The target is a putative response regulator from Methanocella, possibly a single domain of it.

Target sequence: MRRDTIGIVEDEPEVADLYKTVFTACGMSISFVAADGLEAIESFKASDPKPFIIIMDHRMPVMMGVDAMKEMLKLNSGTKYVIVSADSSIRDEAIGAGASMFLEKPIQLKQLRSCVDTLLRQ

Starting nanobody, numbered sequentially along the chain: QVQLVESGGGLVQTGDSLRLSCAASGRTSDILIMGWFRQAPGKERELVAAIFVEFGRTYYADFAKGRFTISRDNAKNMLYLRMSSLKPEDTAVYYCAAKNHFGRPSNPGNYAYWGQGTQVTVSS

Predicted structure:
């Protein structure tokens, strides 16, 4: 598994572009960008190698992020998941379901960098 | 705390150019995005342009593309908006804004810091 690959799941194109800009500047390769949970699962199935990290908004149209994560974990257990939400009450659910980290919105650049650094060191 | 002070507004004629400036001071190291918004009488505040400060990526409203240029001087903590080919419909109060957190560059509700605004009036 390549450790420099990341998938982005975000339904707002402007926000996805901000993430892509940061991760590319950090030297990550973008495996895919998906706008909802079903697109994420389809992109994950099609990806080879699987992304090392997926950053995923929880609240999205079609399918919530934790549910999409559960489906992708059934397909491959090696990917690290970062769940992003304004609703901090779902943190324990996300971690218990297999998320590596949880980030509470609104997110600062330094939090995002620290998150990636932590996962890369594991 | 961040303080933003705009300057450079005024009365100009259709077709003129104008450069707005915004001086940022205070705790500026955490600023993620800076932007220019405008508000004409009776209208809602709308994005003109925004810049992802550290990386230089820019975002423009459709009406601004090809006519307006946002830029930043990081050493001076200055934000600029060069406006060219001005039209009467560009008449508005122009605001400098900044935010520390991810979110849509075009959403004024995501910006925590605002200047007092500078008037631009474009005559026929």
């Amino acid at each position: 598994m390549r450790r420099d690959t990341i998938g982005i799941v975000e339904d707002e194109p402007e926000v996805a572009d901000l993430y892509k800009t940061v991760f590319t500047a950090c030297g990550m390769s973008i495996s895919f960008v998906a706008a909802d949970g079903l697109e994420a699962i389809e992109s994950f199935k099609a990806s080879d190698p699987k992304p090392f990290i997926i950053i995923m908004d929880h609240r999205m149209p079609v399918m919530m992020g934790v549910d999409a994560m559960k489906e992708m974990l059934k397909l491959n257990s090696g990917t690290k998941y970062v769940i992003v939400s304004a609703d901090s009450s779902i943190r324990d659910e996300a971690i218990g379901a297999g998320a590596s980290m949880f980030l509470e919105k609104p997110i600062q650049l330094k939090q995002l960098r620290s998150c990636v650094d932590t996962l890369l060191r594991q | 705390q961040v303080q933003l002070v705009e300057s450079g507004g005024g009365l100009v004629q259709t077709g003129d150019s104008l450069r707005l400036s915004c001086a940022a001071s205070g705790r500026t190291s955490d600023i993620l995005i800076m932007g220019w918004f405008r508000q004409a009488p009776g209208k809602e505040r709308e994005l003109v342009a925004a810049i992802f400060v550290e990386f230089g990526r820019t975002y423009y409203a459709d009406f601004a593309k090809g006519r307006f240029t946002i830029s930043r001087d990081n050493a001076k903590n200055m934000l600029y908006l060069r406006m060219s080919s001005l039209k009467p419909e560009d008449t508005a109060v122009y605001y400098c804004a900044a935010k520390n957190h991810f979110g849509r560059p075009s959403n004024p509700g995501n910006y925590a810091y605002w200047g007092q605004g500078t008037q631009v009036t474009v005559s026929s």

All structures and effects on binding below are computed predictions, plausible estimates rather than measurements.

The first variant changes the binder's Asn100 to Glu and Gly109 to Glu, both in CDR3, and is predicted to improve binding greatly over the starting design. Position 100 only grazes the target's Ile107 and Gln108 with either side chain, and position 109 has no lasting contact before or after. The new contacts appear elsewhere: the binder's Arg57 rests against target Thr21, while its Arg104 packs against target Glu14 and its Ser106 adds a backbone hydrogen bond to that glutamate. The substitutions may act indirectly, through the shape of the loop, but their own contacts do not explain the gain. Both are kept, and this variant becomes the reference, the design against which the next is compared.

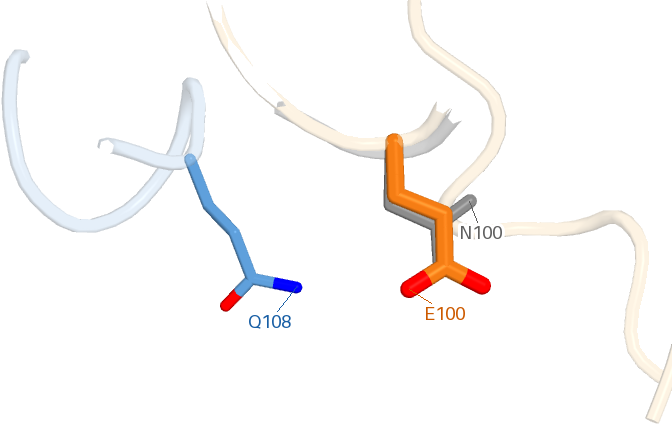
Asn100 to Glu near target Gln108, with the old side chain in gray, the new one in orange and the target in blue. Each close-up shows one of several predicted models, with close polar atoms joined by dashes; only those that persist from model to model count as bonds in the text.

With Tyr59 to Leu in CDR2 and Ser106 to Lys in CDR3, predicted binding is much weaker. Tyr59 hydrogen bonds to target Asp17 and lies against target Leu18, whereas leucine merely brushes target Glu14. Lys106 trades the serine's hydrogen bonds to Glu14 for a salt bridge. Farther off, the binder's Leu32 and Phe55 both leave target Leu109, and its Arg104 stops packing against Glu14 while gaining a salt bridge to target Glu12. New charge pairs seem a poor exchange for the lost hydrogen bonds and packing, although neither substitution can be singled out. The reference stands.

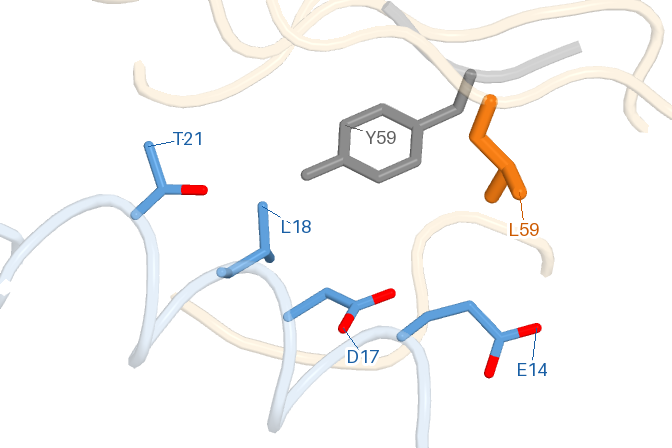
Tyr59 to Leu, with target Glu14, Asp17, Leu18 and Thr21.

Changing Arg104 to Tyr and Pro105 to Arg, neighbors in CDR3, is predicted to destabilize the complex severely. In the reference, Arg104 lies along the target's Glu12 and Glu14, and Pro105 sits against its Glu14 and Leu18. The variant cannot be placed reliably on the target, so there are no new contacts to read. Plausibly, moving the positive charge and removing a proline that restrains the backbone spoils the loop's fit to this acidic patch. Neither substitution is kept.

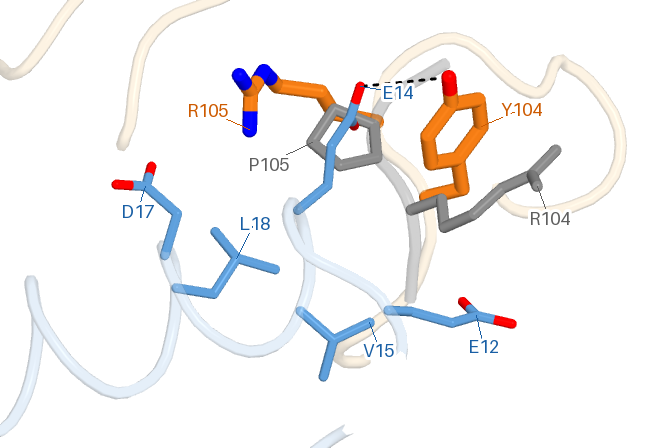
Arg104 to Tyr and Pro105 to Arg, with target Glu12, Glu14, Val15, Asp17 and Leu18.

The pairing of Ile33 to Val in CDR1 with Lys99 to Met in CDR3 is computed to be favorable. Ile33 packs against target Leu18, which the shorter valine only skims. Met99 also reaches Leu18 lightly, where the lysine had no stable contact. The binder's Arg104 gains salt bridges to target Glu12 and Glu14, while its Phe55 loses contact with target Leu109. An uncharged methionine may suit the surroundings of a leucine better than lysine does, but the benefit could also come from the valine or the salt bridges. Both substitutions enter the reference.

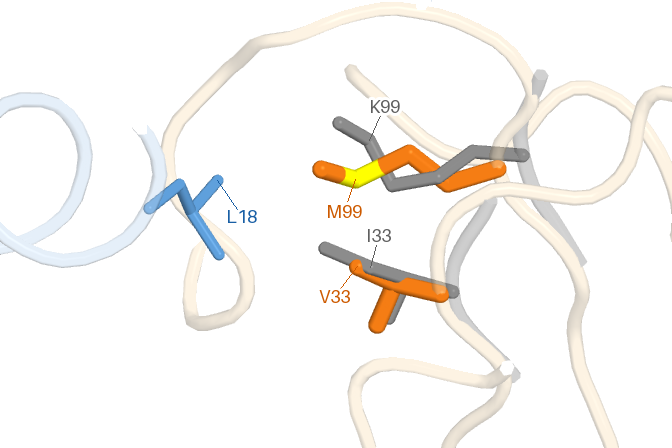
Ile33 to Val and Lys99 to Met beside target Leu18.

Next come Phe52 to Leu in CDR2 and Gly103 to Leu in CDR3, and predicted binding is stronger. Leu52 keeps the ring's contacts with target Leu18 and Thr21 but gives up Val22. Gly103 only grazes target Val15 and Leu18, whereas Leu103 has a side chain to lay against target Pro106. The binder's Phe55 shifts from target Thr21 back to Leu109, and its Arg57 stops packing against target Asp17, though their salt bridge remains. Covering more nonpolar surface is a reasonable explanation, with the credit belonging to the pair. This variant is the new reference.

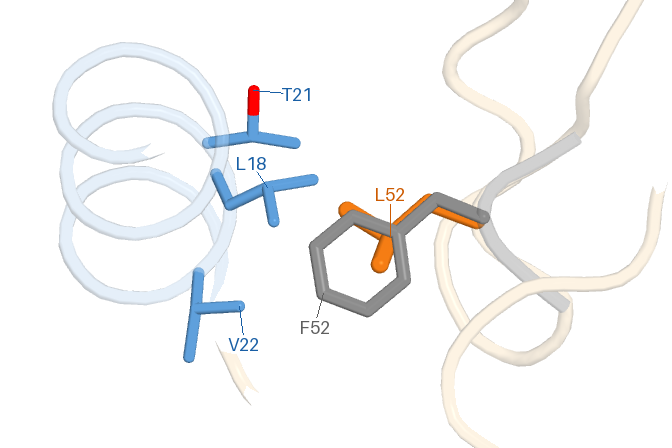
Phe52 to Leu, with target Leu18, Thr21 and Val22.

Substituting Glu54 to Met in CDR2 and His101 to Leu in CDR3 is predicted to impair binding. Glu54 forms a salt bridge with target Arg113, and the neutral methionine finds no steady partner. Leu101 retains the histidine's contacts with target Pro106 and Gln108 but loses Ile107. Either loss could matter, and extra hydrophobicity probably offers little when it covers nothing new. The reference is unchanged.

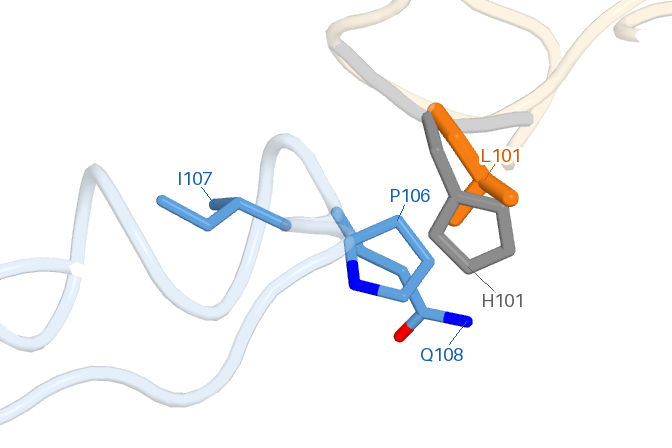
His101 to Leu, with target Pro106, Ile107 and Gln108.

A variant carrying Leu32 to Lys in CDR1 and Leu103 to Asp in CDR3 is computed to be highly unfavorable. In the reference, these leucines rest on target Leu109 and Pro106, respectively. No trustworthy arrangement of the complex emerges for the variant. A likely reason is that charged groups are costly to strip of water, and these nonpolar target residues offer no compensating charge. Both substitutions are discarded.

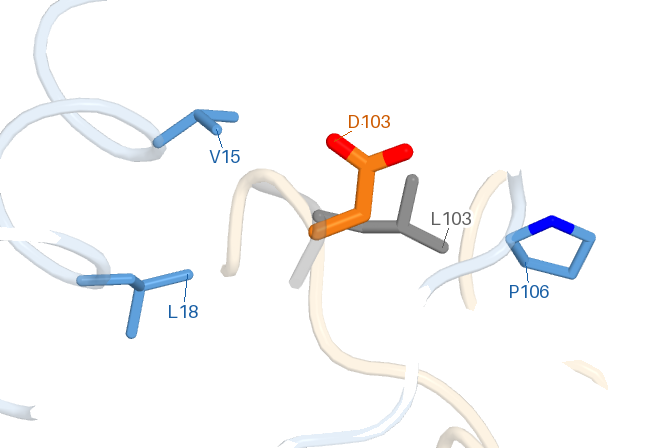
Leu103 to Asp, with target Val15, Leu18 and Pro106.

Tyr59 to Asp in CDR2, together with Arg104 to His in CDR3, is predicted to destabilize the complex. Asp59 loses the tyrosine's hold on target Asp17 and Leu18. His104 packs against target Glu14 and hydrogen bonds to it, but lacks the arginine's salt bridges to Glu12 and Glu14. The disturbance spreads along the binder's loop, as Pro105 and Ser106 also lose their contacts with Glu14. Adding a negative charge and removing a positive one presumably suits this acidic part of the target poorly, and the reference is retained.

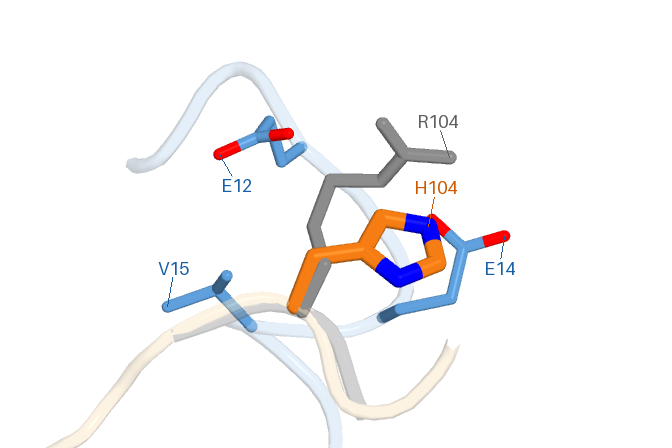
Arg104 to His, with target Glu12, Glu14 and Val15.

After Phe55 to Val in CDR2 and Leu103 to Ile in CDR3, predicted binding is far weaker. Phe55 spans the target's Val22, Ala25 and Leu109, while valine reaches only Thr21 and Ala25. Ile103 makes glancing contact with target Val15, Leu18 and Pro106 in place of leucine's packing on Pro106. The binder's Leu52 picks up target Val22 and its Arg57 packs against target Asp17, without rescuing the variant. Both substitutions preserve hydrophobic character, which suggests that reach and branching matter at one or both sites. Neither is carried forward.

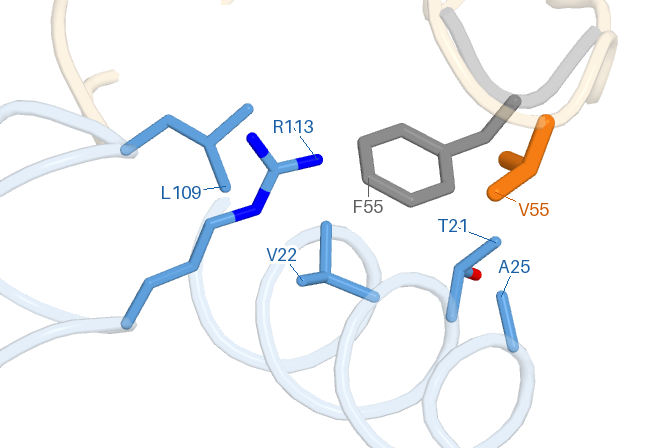
Phe55 to Val, with target Thr21, Val22, Ala25, Leu109 and Arg113.

Within CDR3, Phe102 to Leu and Ser106 to Tyr are together predicted to impair binding. Phe102 nestles among the target's Leu18, Tyr19, Val22, Ile107, Gln108, Leu109 and Leu112, and its backbone hydrogen bonds to that of Ile107. Leucine preserves this bond but no longer reaches Val22, Leu109 or Leu112. Tyr106 keeps the backbone hydrogen bond to target Glu14 and replaces the serine's other hydrogen bond with packing. An underfilled pocket and a lost polar contact are both plausible costs. The reference stays.

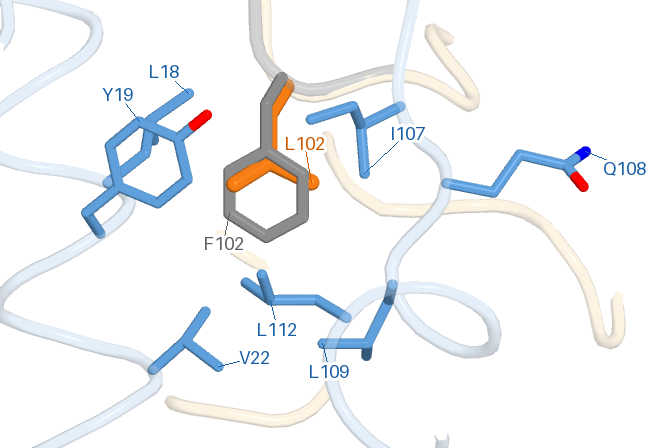
Phe102 to Leu among target Leu18, Tyr19, Val22, Ile107, Gln108, Leu109 and Leu112.

In CDR2, reverting Leu52 to Phe while changing Phe55 to Gln is computed to be strongly unfavorable. Phe52 touches target Thr21 and Val22 instead of Leu18 and Thr21. Gln55 meets only Thr21, abandoning the target's Val22, Ala25 and Leu109. The polar amide is probably a poor match for that nonpolar patch, though the reversion also undoes part of an earlier favorable pair. The variant is set aside.

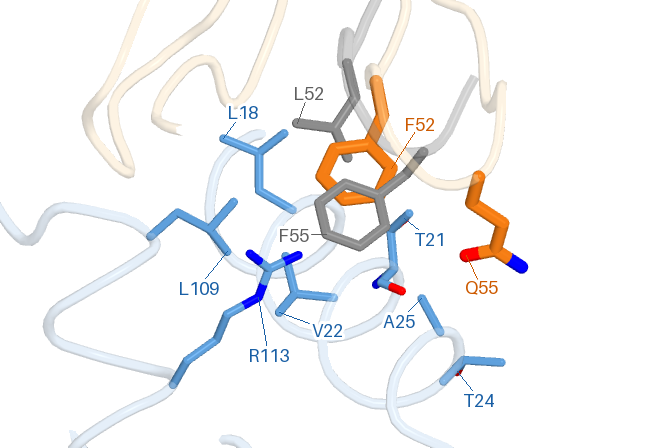
Phe55 to Gln and Leu52 to Phe, with target residues including Leu18, Thr21, Val22, Ala25 and Leu109.

The same Leu52 to Phe substitution, now with Phe55 to Asn, is predicted to destabilize the complex greatly. This time Phe52 keeps the leucine's contacts with target Leu18 and Thr21, while Asn55, like glutamine, reaches only Thr21. Elsewhere, the binder's Arg57 and Tyr59 lose their packing on Thr21 and Leu18, respectively, and its Arg27 approaches the like-charged target Lys110. Losing the ring at position 55 is a likely common cause in these two variants, but both also contain Phe52, so the effects cannot be separated. The reference holds.

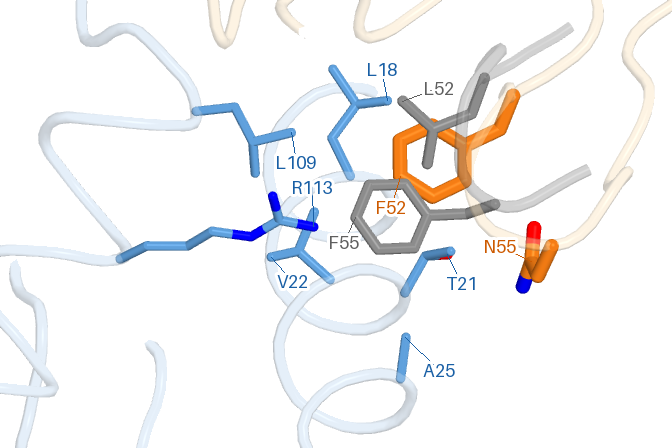
Leu52 to Phe and Phe55 to Asn, with target Leu18, Thr21, Val22, Ala25, Leu109 and Arg113.

Asp30 to Thr in CDR1 and Phe55 to Leu in CDR2 give weaker predicted binding. Threonine loses the salt bridge that Asp30 makes with target Lys110. Leu55 still covers target Val22 and Ala25, but contacts Thr21 in place of Leu109, and the binder's Leu52 slips off target Leu18. The setback is smaller than with valine, glutamine or asparagine at position 55. That would fit leucine being a closer stand-in for phenylalanine, although the accompanying substitutions differ. Neither change is adopted.

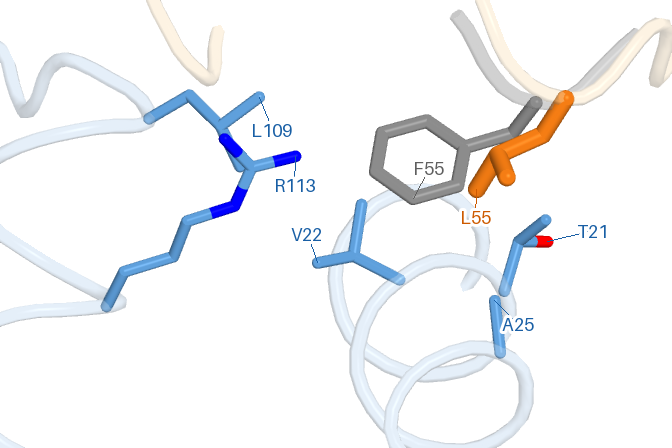
Phe55 to Leu, with target Thr21, Val22, Ala25, Leu109 and Arg113.

Combining Val33 to Ala in CDR1 with Phe102 to His in CDR3 is predicted to impair binding severely. Alanine loses the valine's faint contact with target Leu18. His102 keeps the backbone hydrogen bond and still packs against target Leu18, Tyr19, Ile107 and Leu112, but lets go of Val22, Gln108 and Leu109. The binder's Arg104 also loses its salt bridge to target Glu14. A smaller, more polar ring probably serves this largely hydrophobic pocket badly, and the alanine may add to the cost. The reference remains in place.

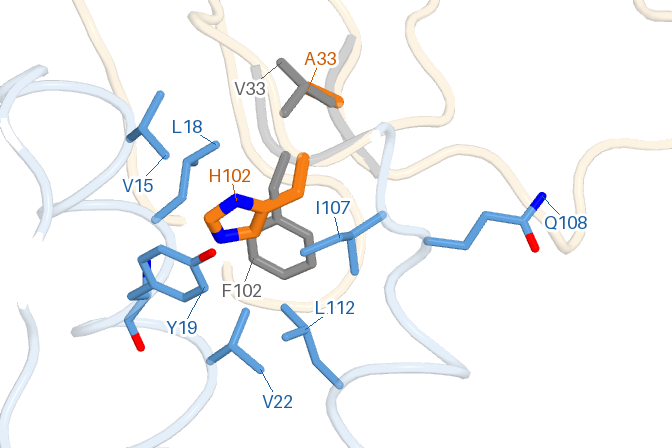
Phe102 to His and Val33 to Ala, with target Val15, Leu18, Tyr19, Val22, Ile107, Gln108 and Leu112.

With Arg57 to Lys and Tyr59 to Gly, both in CDR2, predicted binding is essentially unchanged. Lysine reproduces the arginine's salt bridge to target Asp17 and its packing on target Thr21. Glycine loses the tyrosine's hydrogen bond to Asp17 and its contact with target Leu18, at no evident net cost. Unless lysine is compensating, Tyr59 contributes less than its contacts suggest, and the earlier setbacks involving it may owe more to the partner substitutions or to the residues put in its place. With no gain, the reference is kept.

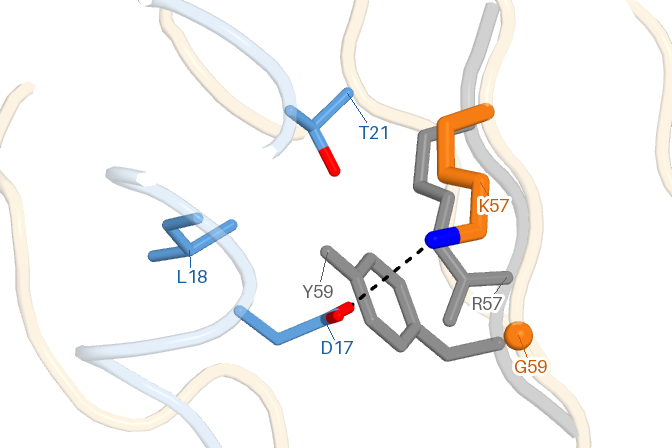
Arg57 to Lys and Tyr59 to Gly, with target Asp17, Leu18 and Thr21.

The best design overall therefore carries Ile33 to Val, Phe52 to Leu, Lys99 to Met, Asn100 to Glu, Gly103 to Leu and Gly109 to Glu. Its predicted binding is much stronger than that of the starting nanobody, and its interface is modelled with confidence.

Final sequence: QVQLVESGGGLVQTGDSLRLSCAASGRTSDILVMGWFRQAPGKERELVAAILVEFGRTYYADFAKGRFTISRDNAKNMLYLRMSSLKPEDTAVYYCAAMEHFLRPSNPENYAYWGQGTQVTVSS

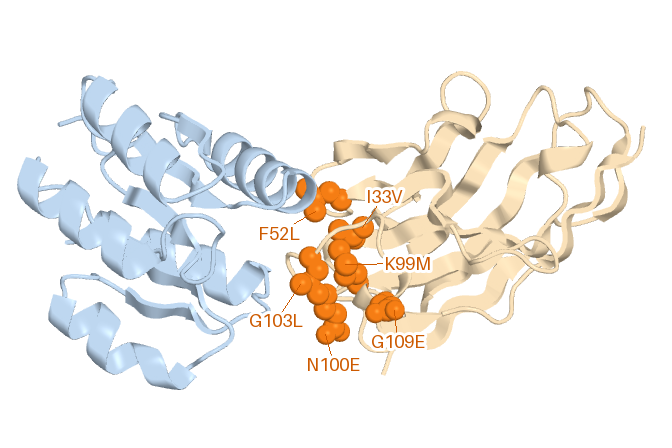
The final complex, with the target in pale blue, the binder in pale orange and the side chains that differ from the start as orange spheres.

For this target, the predictions favor a hydrophobic center built on two binder phenylalanines. Phe102 fills the pocket lined by target Leu18, Tyr19, Val22, Leu109 and Leu112 while pairing its backbone with Ile107, and Phe55 covers target Val22, Ala25 and Leu109. Around them, the favored design places leucines at binder positions 32, 52 and 103, and His101 along the target loop from Pro106 to Gln108. Its Val33, Met99, Glu100 and Glu109 come from favorable pairs, though they touch the target little or not at all.

At the rim, the predictions favor complementary polar groups: binder Arg104, Pro105 and Ser106 facing the acidic patch of target Glu12 and Glu14, a positive side chain at position 57 for target Asp17, and binder Asp30 and Glu54 for target Lys110 and Arg113. Position 59 appears able to do without its tyrosine. Since every variant changes two residues, advice on any single position is an inference, but the predictions argue against smaller or polar residues at 55 and 102, charges at 32 and 103, and changes that give up the rim's salt bridges or the hydrogen bonds to target Glu14.